Interviewer: How does an antibody grip a surface made largely of loops, where exposed backbone needs hydrogen-bond partners and scattered nonpolar side chains need cover? That is the problem posed by this site on a Streptomyces peptidase inhibitor.

The target sequence is: MSVAGAGNASATDTPHCPSGYFCAFEHMNFTGNVYLAAGSDASWPERINRKDSSWANAGITGPGIPAWVKVYPLNFQLGASTICLAPGREVSYLSYANDGGRSHGWYHGC

The starting antibody Fv is: VH: QVQLVQSGAEVKKPGASVKVSCKAFGYTFTHSQIHWVRQAPGQGLEWVGWIVQYMGQSRYAQKFQGRVTMTRDTSISTAYMELSRLRSDDTAVYYCARPPPNTRNYFDSWGQGTMVTVSS VL: DIQMTQSPSSVSASVGDRVTIACQASQYINDDLNWYQQRPGKAPQLLIYAASYLHSGVPSRFSGSGSGTDFTLTINSLQPEDFATYYCQQGFNFPLTFGGGTKLEIK

Designer: The structures and binding outcomes here are all computational estimates, and none has been measured. Binder residues carry a VH or VL label, and numbering runs sequentially along each chain instead of following an antibody scheme.

In the starting model, CDR-H1 and CDR-H2 gather around target Y21, and CDR-H2 also covers the target's strand residues V34 and L36. CDR-H3 meets the backbone of target A38, S40 and I60, while CDR-L3 lies against target D41, A42 and F76. Each variant is built on the current lead and compared with it.

Interviewer: What happens with VH V52I, VL Y49R and VL F92Y together?

Designer: They are expected to hurt. In the lead, VH V52 rests against target Y21, the framework residue VL Y49 grazes target G64, and VL F92 contacts target F76. The mutations add bulk, charge and a hydroxyl, respectively. The variant has no reliable predicted placement, and the blame cannot be assigned to any one mutation.

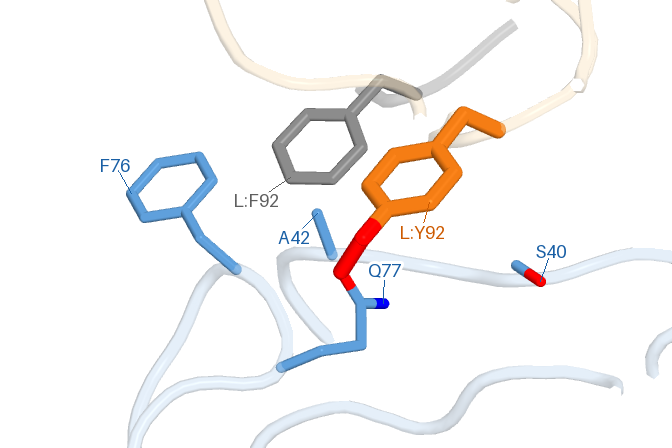
VL F92Y is shown near target A42 and F76, with the old side chain gray, the new one orange and target residues blue. Each close-up shows one of several predicted models, with close polar atoms joined by dashes; some don't hold up in repeat predictions, and the text doesn't count them.

Interviewer: And VH R59T, in CDR-H2?

Designer: That is expected to hurt badly. The arginine forms a salt bridge with target D41 and a hydrogen bond to the backbone of target S43. The threonine variant cannot be placed with confidence, but a short, neutral side chain probably lacks both the reach and the charge for this job.

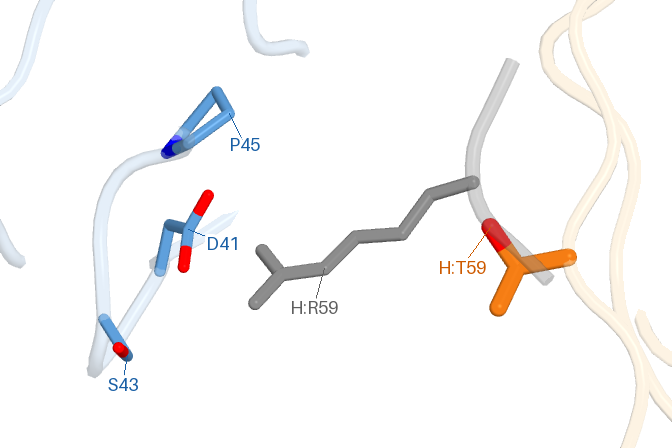
VH R59T is shown with target D41, S43 and P45.

Interviewer: What about VH N105K, in CDR-H3?

Designer: Lysine is expected to hurt. The asparagine hydrogen-bonds to the backbone of target S40. The new geometry is uncertain, though a compact amide plausibly meets that backbone better than a long, flexible, charged chain.

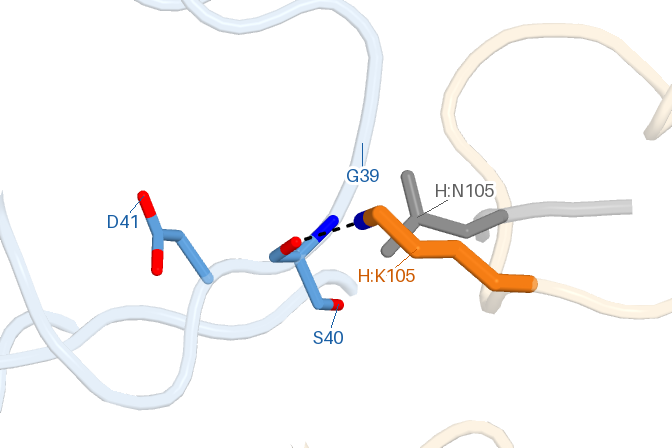
VH N105K is shown with target G39, S40 and D41.

Interviewer: How does the combination of VH T103V, VL F92E and VL F94T fare?

Designer: It is expected to hurt greatly. VH T103 makes a backbone-to-backbone hydrogen bond with target A38, while VL F92 and VL F94 lie against target F76 and D41, respectively. Valine removes a hydroxyl, and the VL mutations replace aromatic rings with an acid and a small polar group. Lost packing could matter, but no dependable structure emerges and the effects cannot be separated.

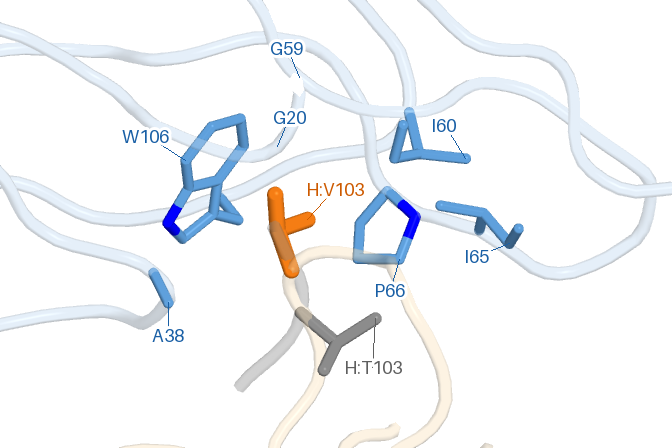
VH T103V is shown with target residues including A38, I60 and I65.

Interviewer: What does VH N102M do in CDR-H3?

Designer: It is expected to hurt. The asparagine nestles against target G59, I60 and W106, hydrogen-bonds to the backbone of target I60, and pairs its own backbone with target A38. Methionine's placement is unresolved. My inference is that this niche needs polar bonding as well as packing, and methionine has no amide to offer.

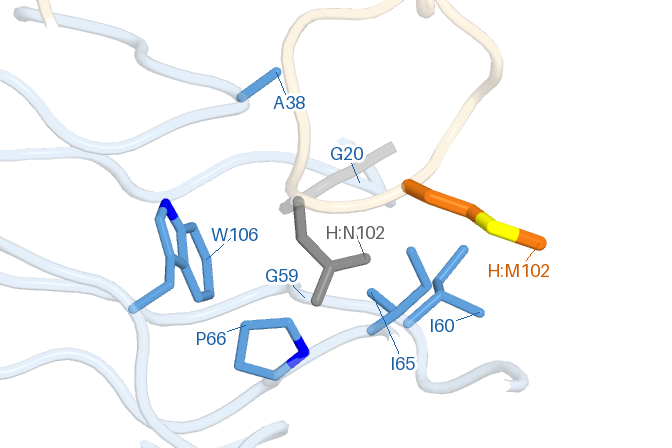
VH N102M is shown with target A38, G59, I60 and W106.

Interviewer: And its neighbour, with VH T103S?

Designer: This is expected to help a great deal, and it is carried forward. The residue's backbone hydrogen bond moves from target A38 to S40, and VH N102 gains a bond to the backbone of target P66. Serine keeps threonine's hydroxyl but drops its branching methyl, which may let CDR-H3 settle more comfortably against the target loops.

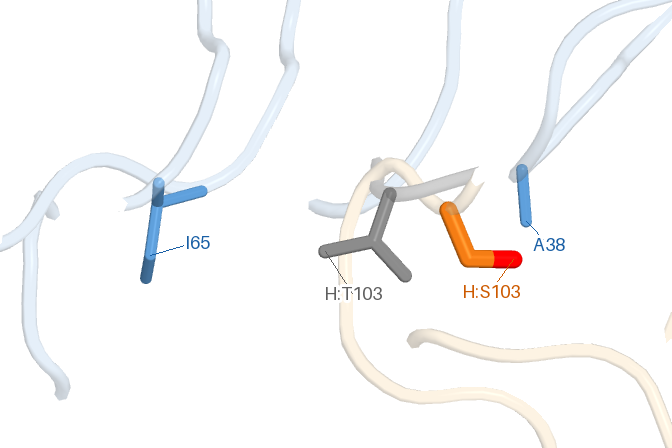
VH T103S is shown with target A38 and I65.

Interviewer: What comes of VH Q53P, in CDR-H2?

Designer: On the current lead, it is expected to hurt. Glutamine and proline both only brush target Y21, but other residues lose contacts. VH S32 and VH Y54 give up their backbone hydrogen bonds to target Y21, and VH V52 comes away from target L36. Proline restricts the backbone, so it may hold this loop in a less suitable shape.

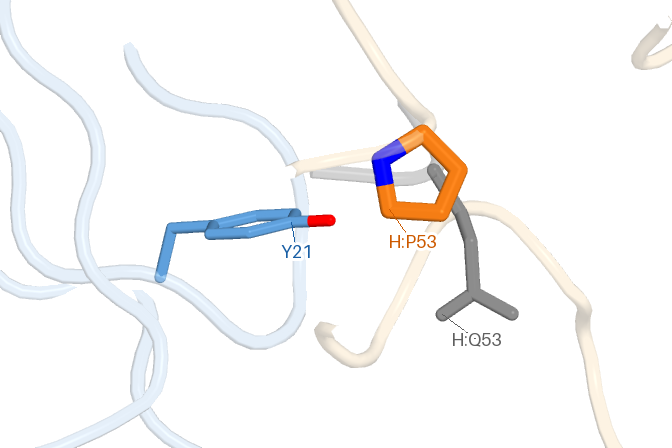
VH Q53P is shown beside target Y21.

Interviewer: How about VH N102W?

Designer: Tryptophan is expected to hurt severely. In the current lead, the asparagine sits among target G59, I60, I65 and W106 and bonds with the backbone of target A38, I60 and P66. The variant yields no trustworthy arrangement. Taken with methionine, it suggests that larger, less polar side chains suit this niche poorly.

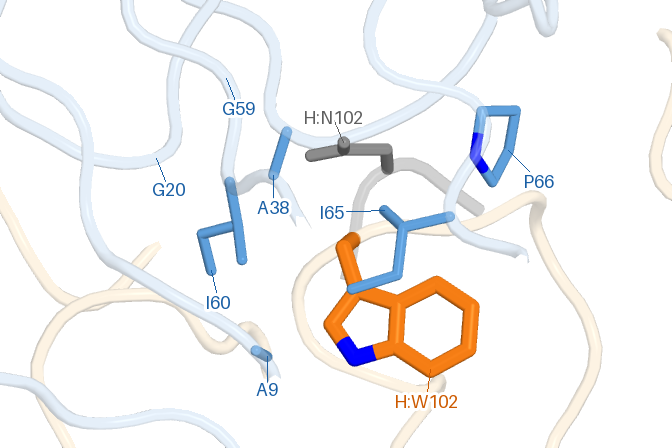
VH N102W is shown with target A38, G59, I60, I65 and P66.

Interviewer: What is the prediction for VH Q33Y, VH Y54V and VL F94L?

Designer: Together they are expected to hurt a lot. VH Q33 touches target A38 and hydrogen-bonds to its backbone, VH Y54 covers target P18, Y21 and L36, and VL F94 meets target D41. Tyrosine might crowd the first site, while valine and leucine offer less surface at the others. The modelled complex is too uncertain to say which matters.

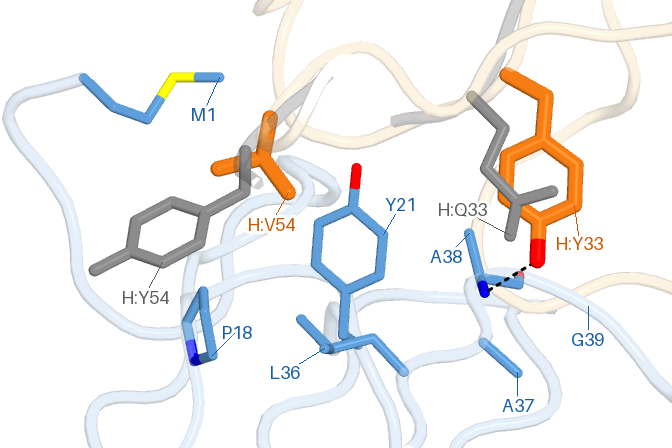
VH Q33Y and VH Y54V are shown with target P18, Y21, L36 and A38.

Interviewer: And VH S32R, VH M55Y and VH P99V, one in each VH CDR?

Designer: That set is expected to help, and all three join the lead. VH R32 keeps the backbone bond to target Y21. VH Y55 covers target V34 and L36 as methionine does, a reasonable setting for an aromatic ring. VH V99 just reaches target A38, whereas proline has no lasting contact.

Elsewhere, VH R59 gains contact with target P45, VH P101 meets target G20, and VH S103 adds a backbone bond with target A38. VH Y54 loses its bond to target Y21 and its packing against target Y21 and L36. The interface seems to readjust broadly, and no single mutation can take the credit.

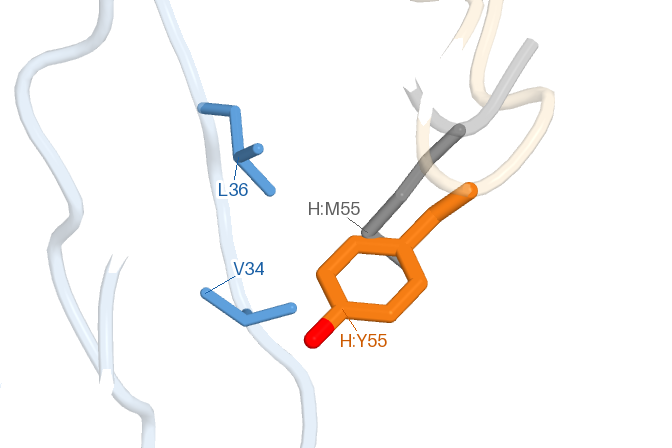
VH M55Y is shown with target V34 and L36.

Interviewer: What does VH Q53P do on this lead?

Designer: Here it is expected to help, so it is kept. The position still only skims target Y21, but VH H31 gains a hydrogen bond to target D13 and contact with target P18. The same mutation thus has opposite effects in different backgrounds. Perhaps proline's rigidity suits the loops now that VH Y54 has already let go of target Y21.

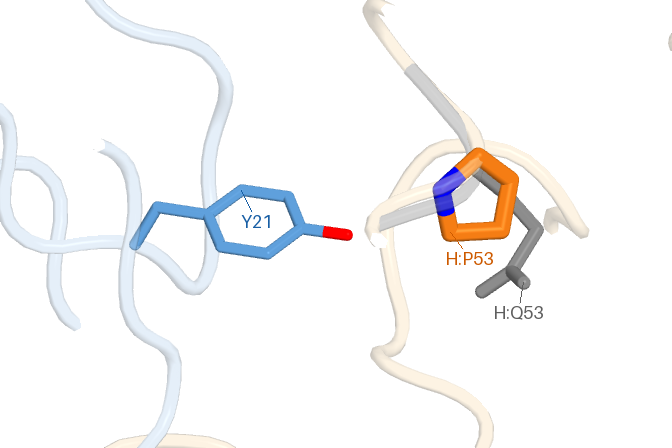
VH Q53P is shown beside target Y21.

Interviewer: What about VH R104A, in CDR-H3?

Designer: It is expected to make little difference, and the lead stands. Neither arginine nor alanine holds a steady contact with the target, which probably explains why the charge is dispensable.

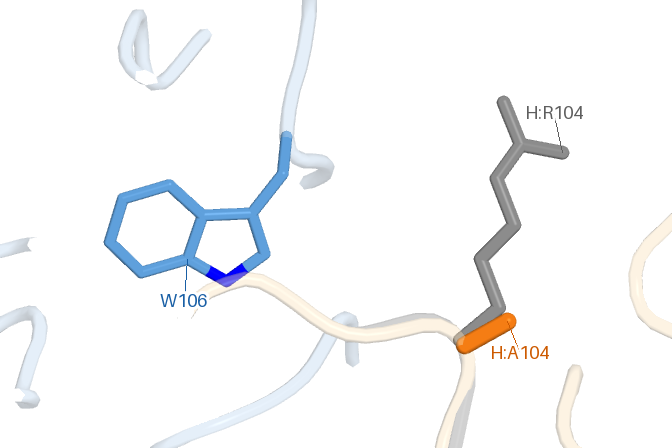
VH R104A is shown with target W106.

Interviewer: And VH Y106W, in the same loop?

Designer: No real change is expected, so tyrosine stays. Neither ring engages the target consistently, leaving the larger aromatic surface with no evident use.

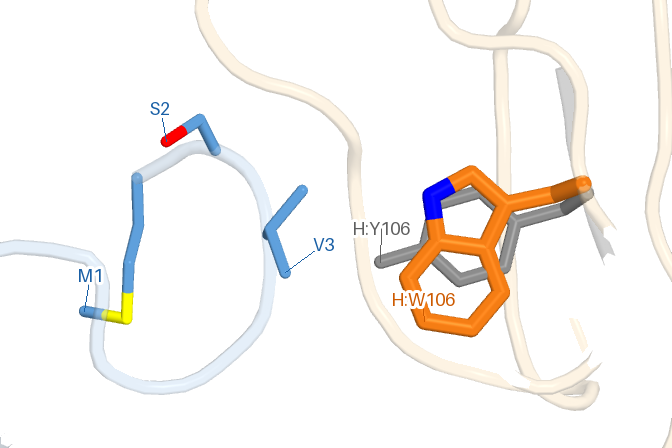
VH Y106W is shown with target M1, S2 and V3.

Interviewer: How does VL N93R, in CDR-L3, compare?

Designer: It is expected to hurt. Both side chains lie against target A42 and F76, so the contacts do not explain the result. Placing a charge beside those nonpolar groups may carry a cost, but that is conjecture.

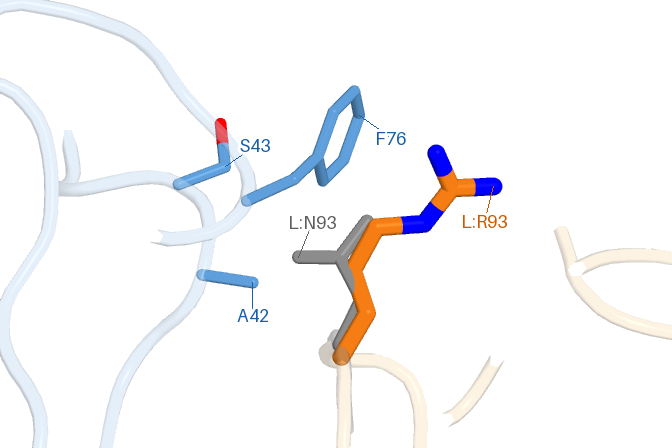
VL N93R is shown with target A42, S43 and F76.

Interviewer: What follows from VH S103G?

Designer: Glycine is expected to hurt substantially. It keeps the backbone bond with target A38 but loses the one with target S40. VH N102 gives up its bond with target A38 and its contact with I65, touching target G20 and I60 instead. VH R59 leaves target P45, although VH Q57 gains a bond to the backbone of target L36. Serine may be the happy medium, less bulky than threonine and less floppy than glycine.

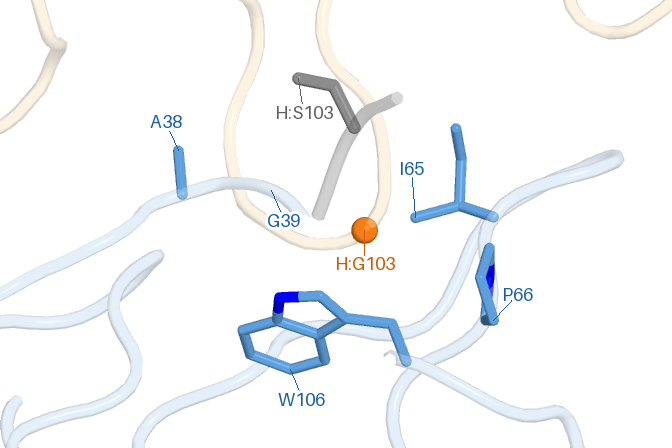
VH S103G is shown with target A38, G39, I65 and P66.

Interviewer: And VH N105Y?

Designer: That is expected to hurt sharply. Tyrosine still lies against target G39, but the hydrogen bond shifts from the backbone of target S40 to that of G39. VH S103 gains contact with target P66, while VH P101 loses target G20, and VH N102 loses its bond with target A38 and its contact with I65. The ring appears to fit only by disturbing the rest of CDR-H3.

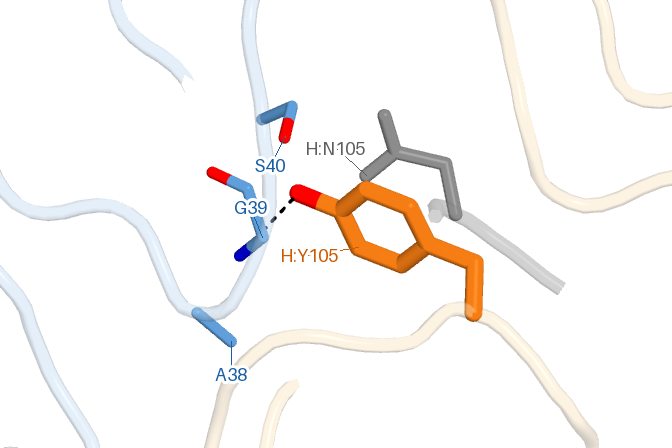
VH N105Y is shown with target A38, G39 and S40.

Interviewer: What about VL Y53F, in CDR-L2?

Designer: It is expected to be about neutral, and the lead is unchanged. With or without its hydroxyl, this ring makes no persistent contact with the target.

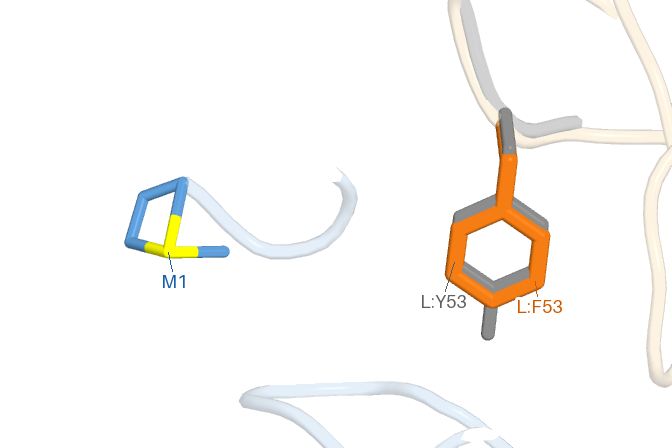
VL Y53F is shown with target M1.

Interviewer: How do VH T30V, VH N105H and VL N93W fare together?

Designer: They are expected to hurt heavily. In the lead, the backbone of VH T30 bonds to target Y21, VH N105 engages target G39 and S40, and VL N93 touches target A42 and F76. The variant has no reliable placement. Swapping either asparagine for a ring could be costly, given the other substitutions at those positions, but none of these mutations is isolated.

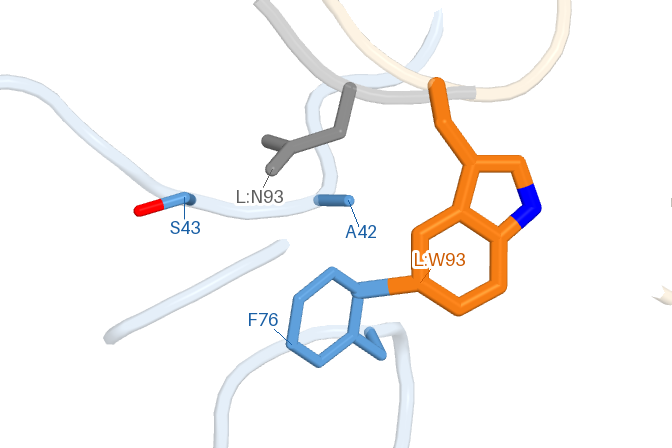
VL N93W is shown with target A42, S43 and F76.

Interviewer: Which design ranks highest overall?

Designer: The one carrying VH S32R, Q53P, M55Y, P99V and T103S, with VL unchanged. Its predicted binding is far better than the start's, and its interface is modelled with confidence.

Its sequence is: VH: QVQLVQSGAEVKKPGASVKVSCKAFGYTFTHRQIHWVRQAPGQGLEWVGWIVPYYGQSRYAQKFQGRVTMTRDTSISTAYMELSRLRSDDTAVYYCARVPPNSRNYFDSWGQGTMVTVSS VL: DIQMTQSPSSVSASVGDRVTIACQASQYINDDLNWYQQRPGKAPQLLIYAASYLHSGVPSRFSGSGSGTDFTLTINSLQPEDFATYYCQQGFNFPLTFGGGTKLEIK

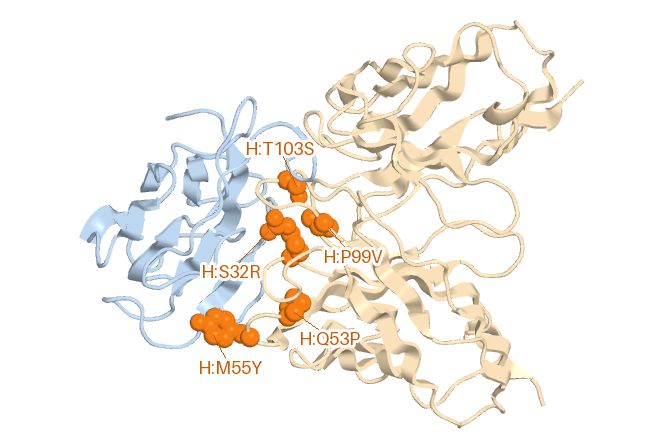
The whole final complex is shown with the target pale blue, the binder pale orange and the side chains that differ from the start as orange spheres.

Interviewer: So what does this target want from a binder?

Designer: The predictions favor compact polar residues against its loop backbone: asparagine at VH 102 and VH 105, and serine at VH 103. They also favor a long, positive arginine at VH 59, facing target D41. VH Q33 and VH Q57 add bonds to the target backbone, VH V52 and VH Y55 cover the nonpolar patch around target L36, and VL F92, VL N93 and VL F94 span target D41, A42 and F76. Most of those supporting roles rest on modelled contacts, without a single mutation to confirm them.

Proline at VH 53 is favored only in the background containing VH R32, Y55 and V99. Changes at VH 104, VH 106 and VL 53, which lack steady contacts, offer little. The predictions argue against threonine at VH 59, arginine at VL 93, glycine at VH 103, and long or bulky side chains at VH 102 and VH 105.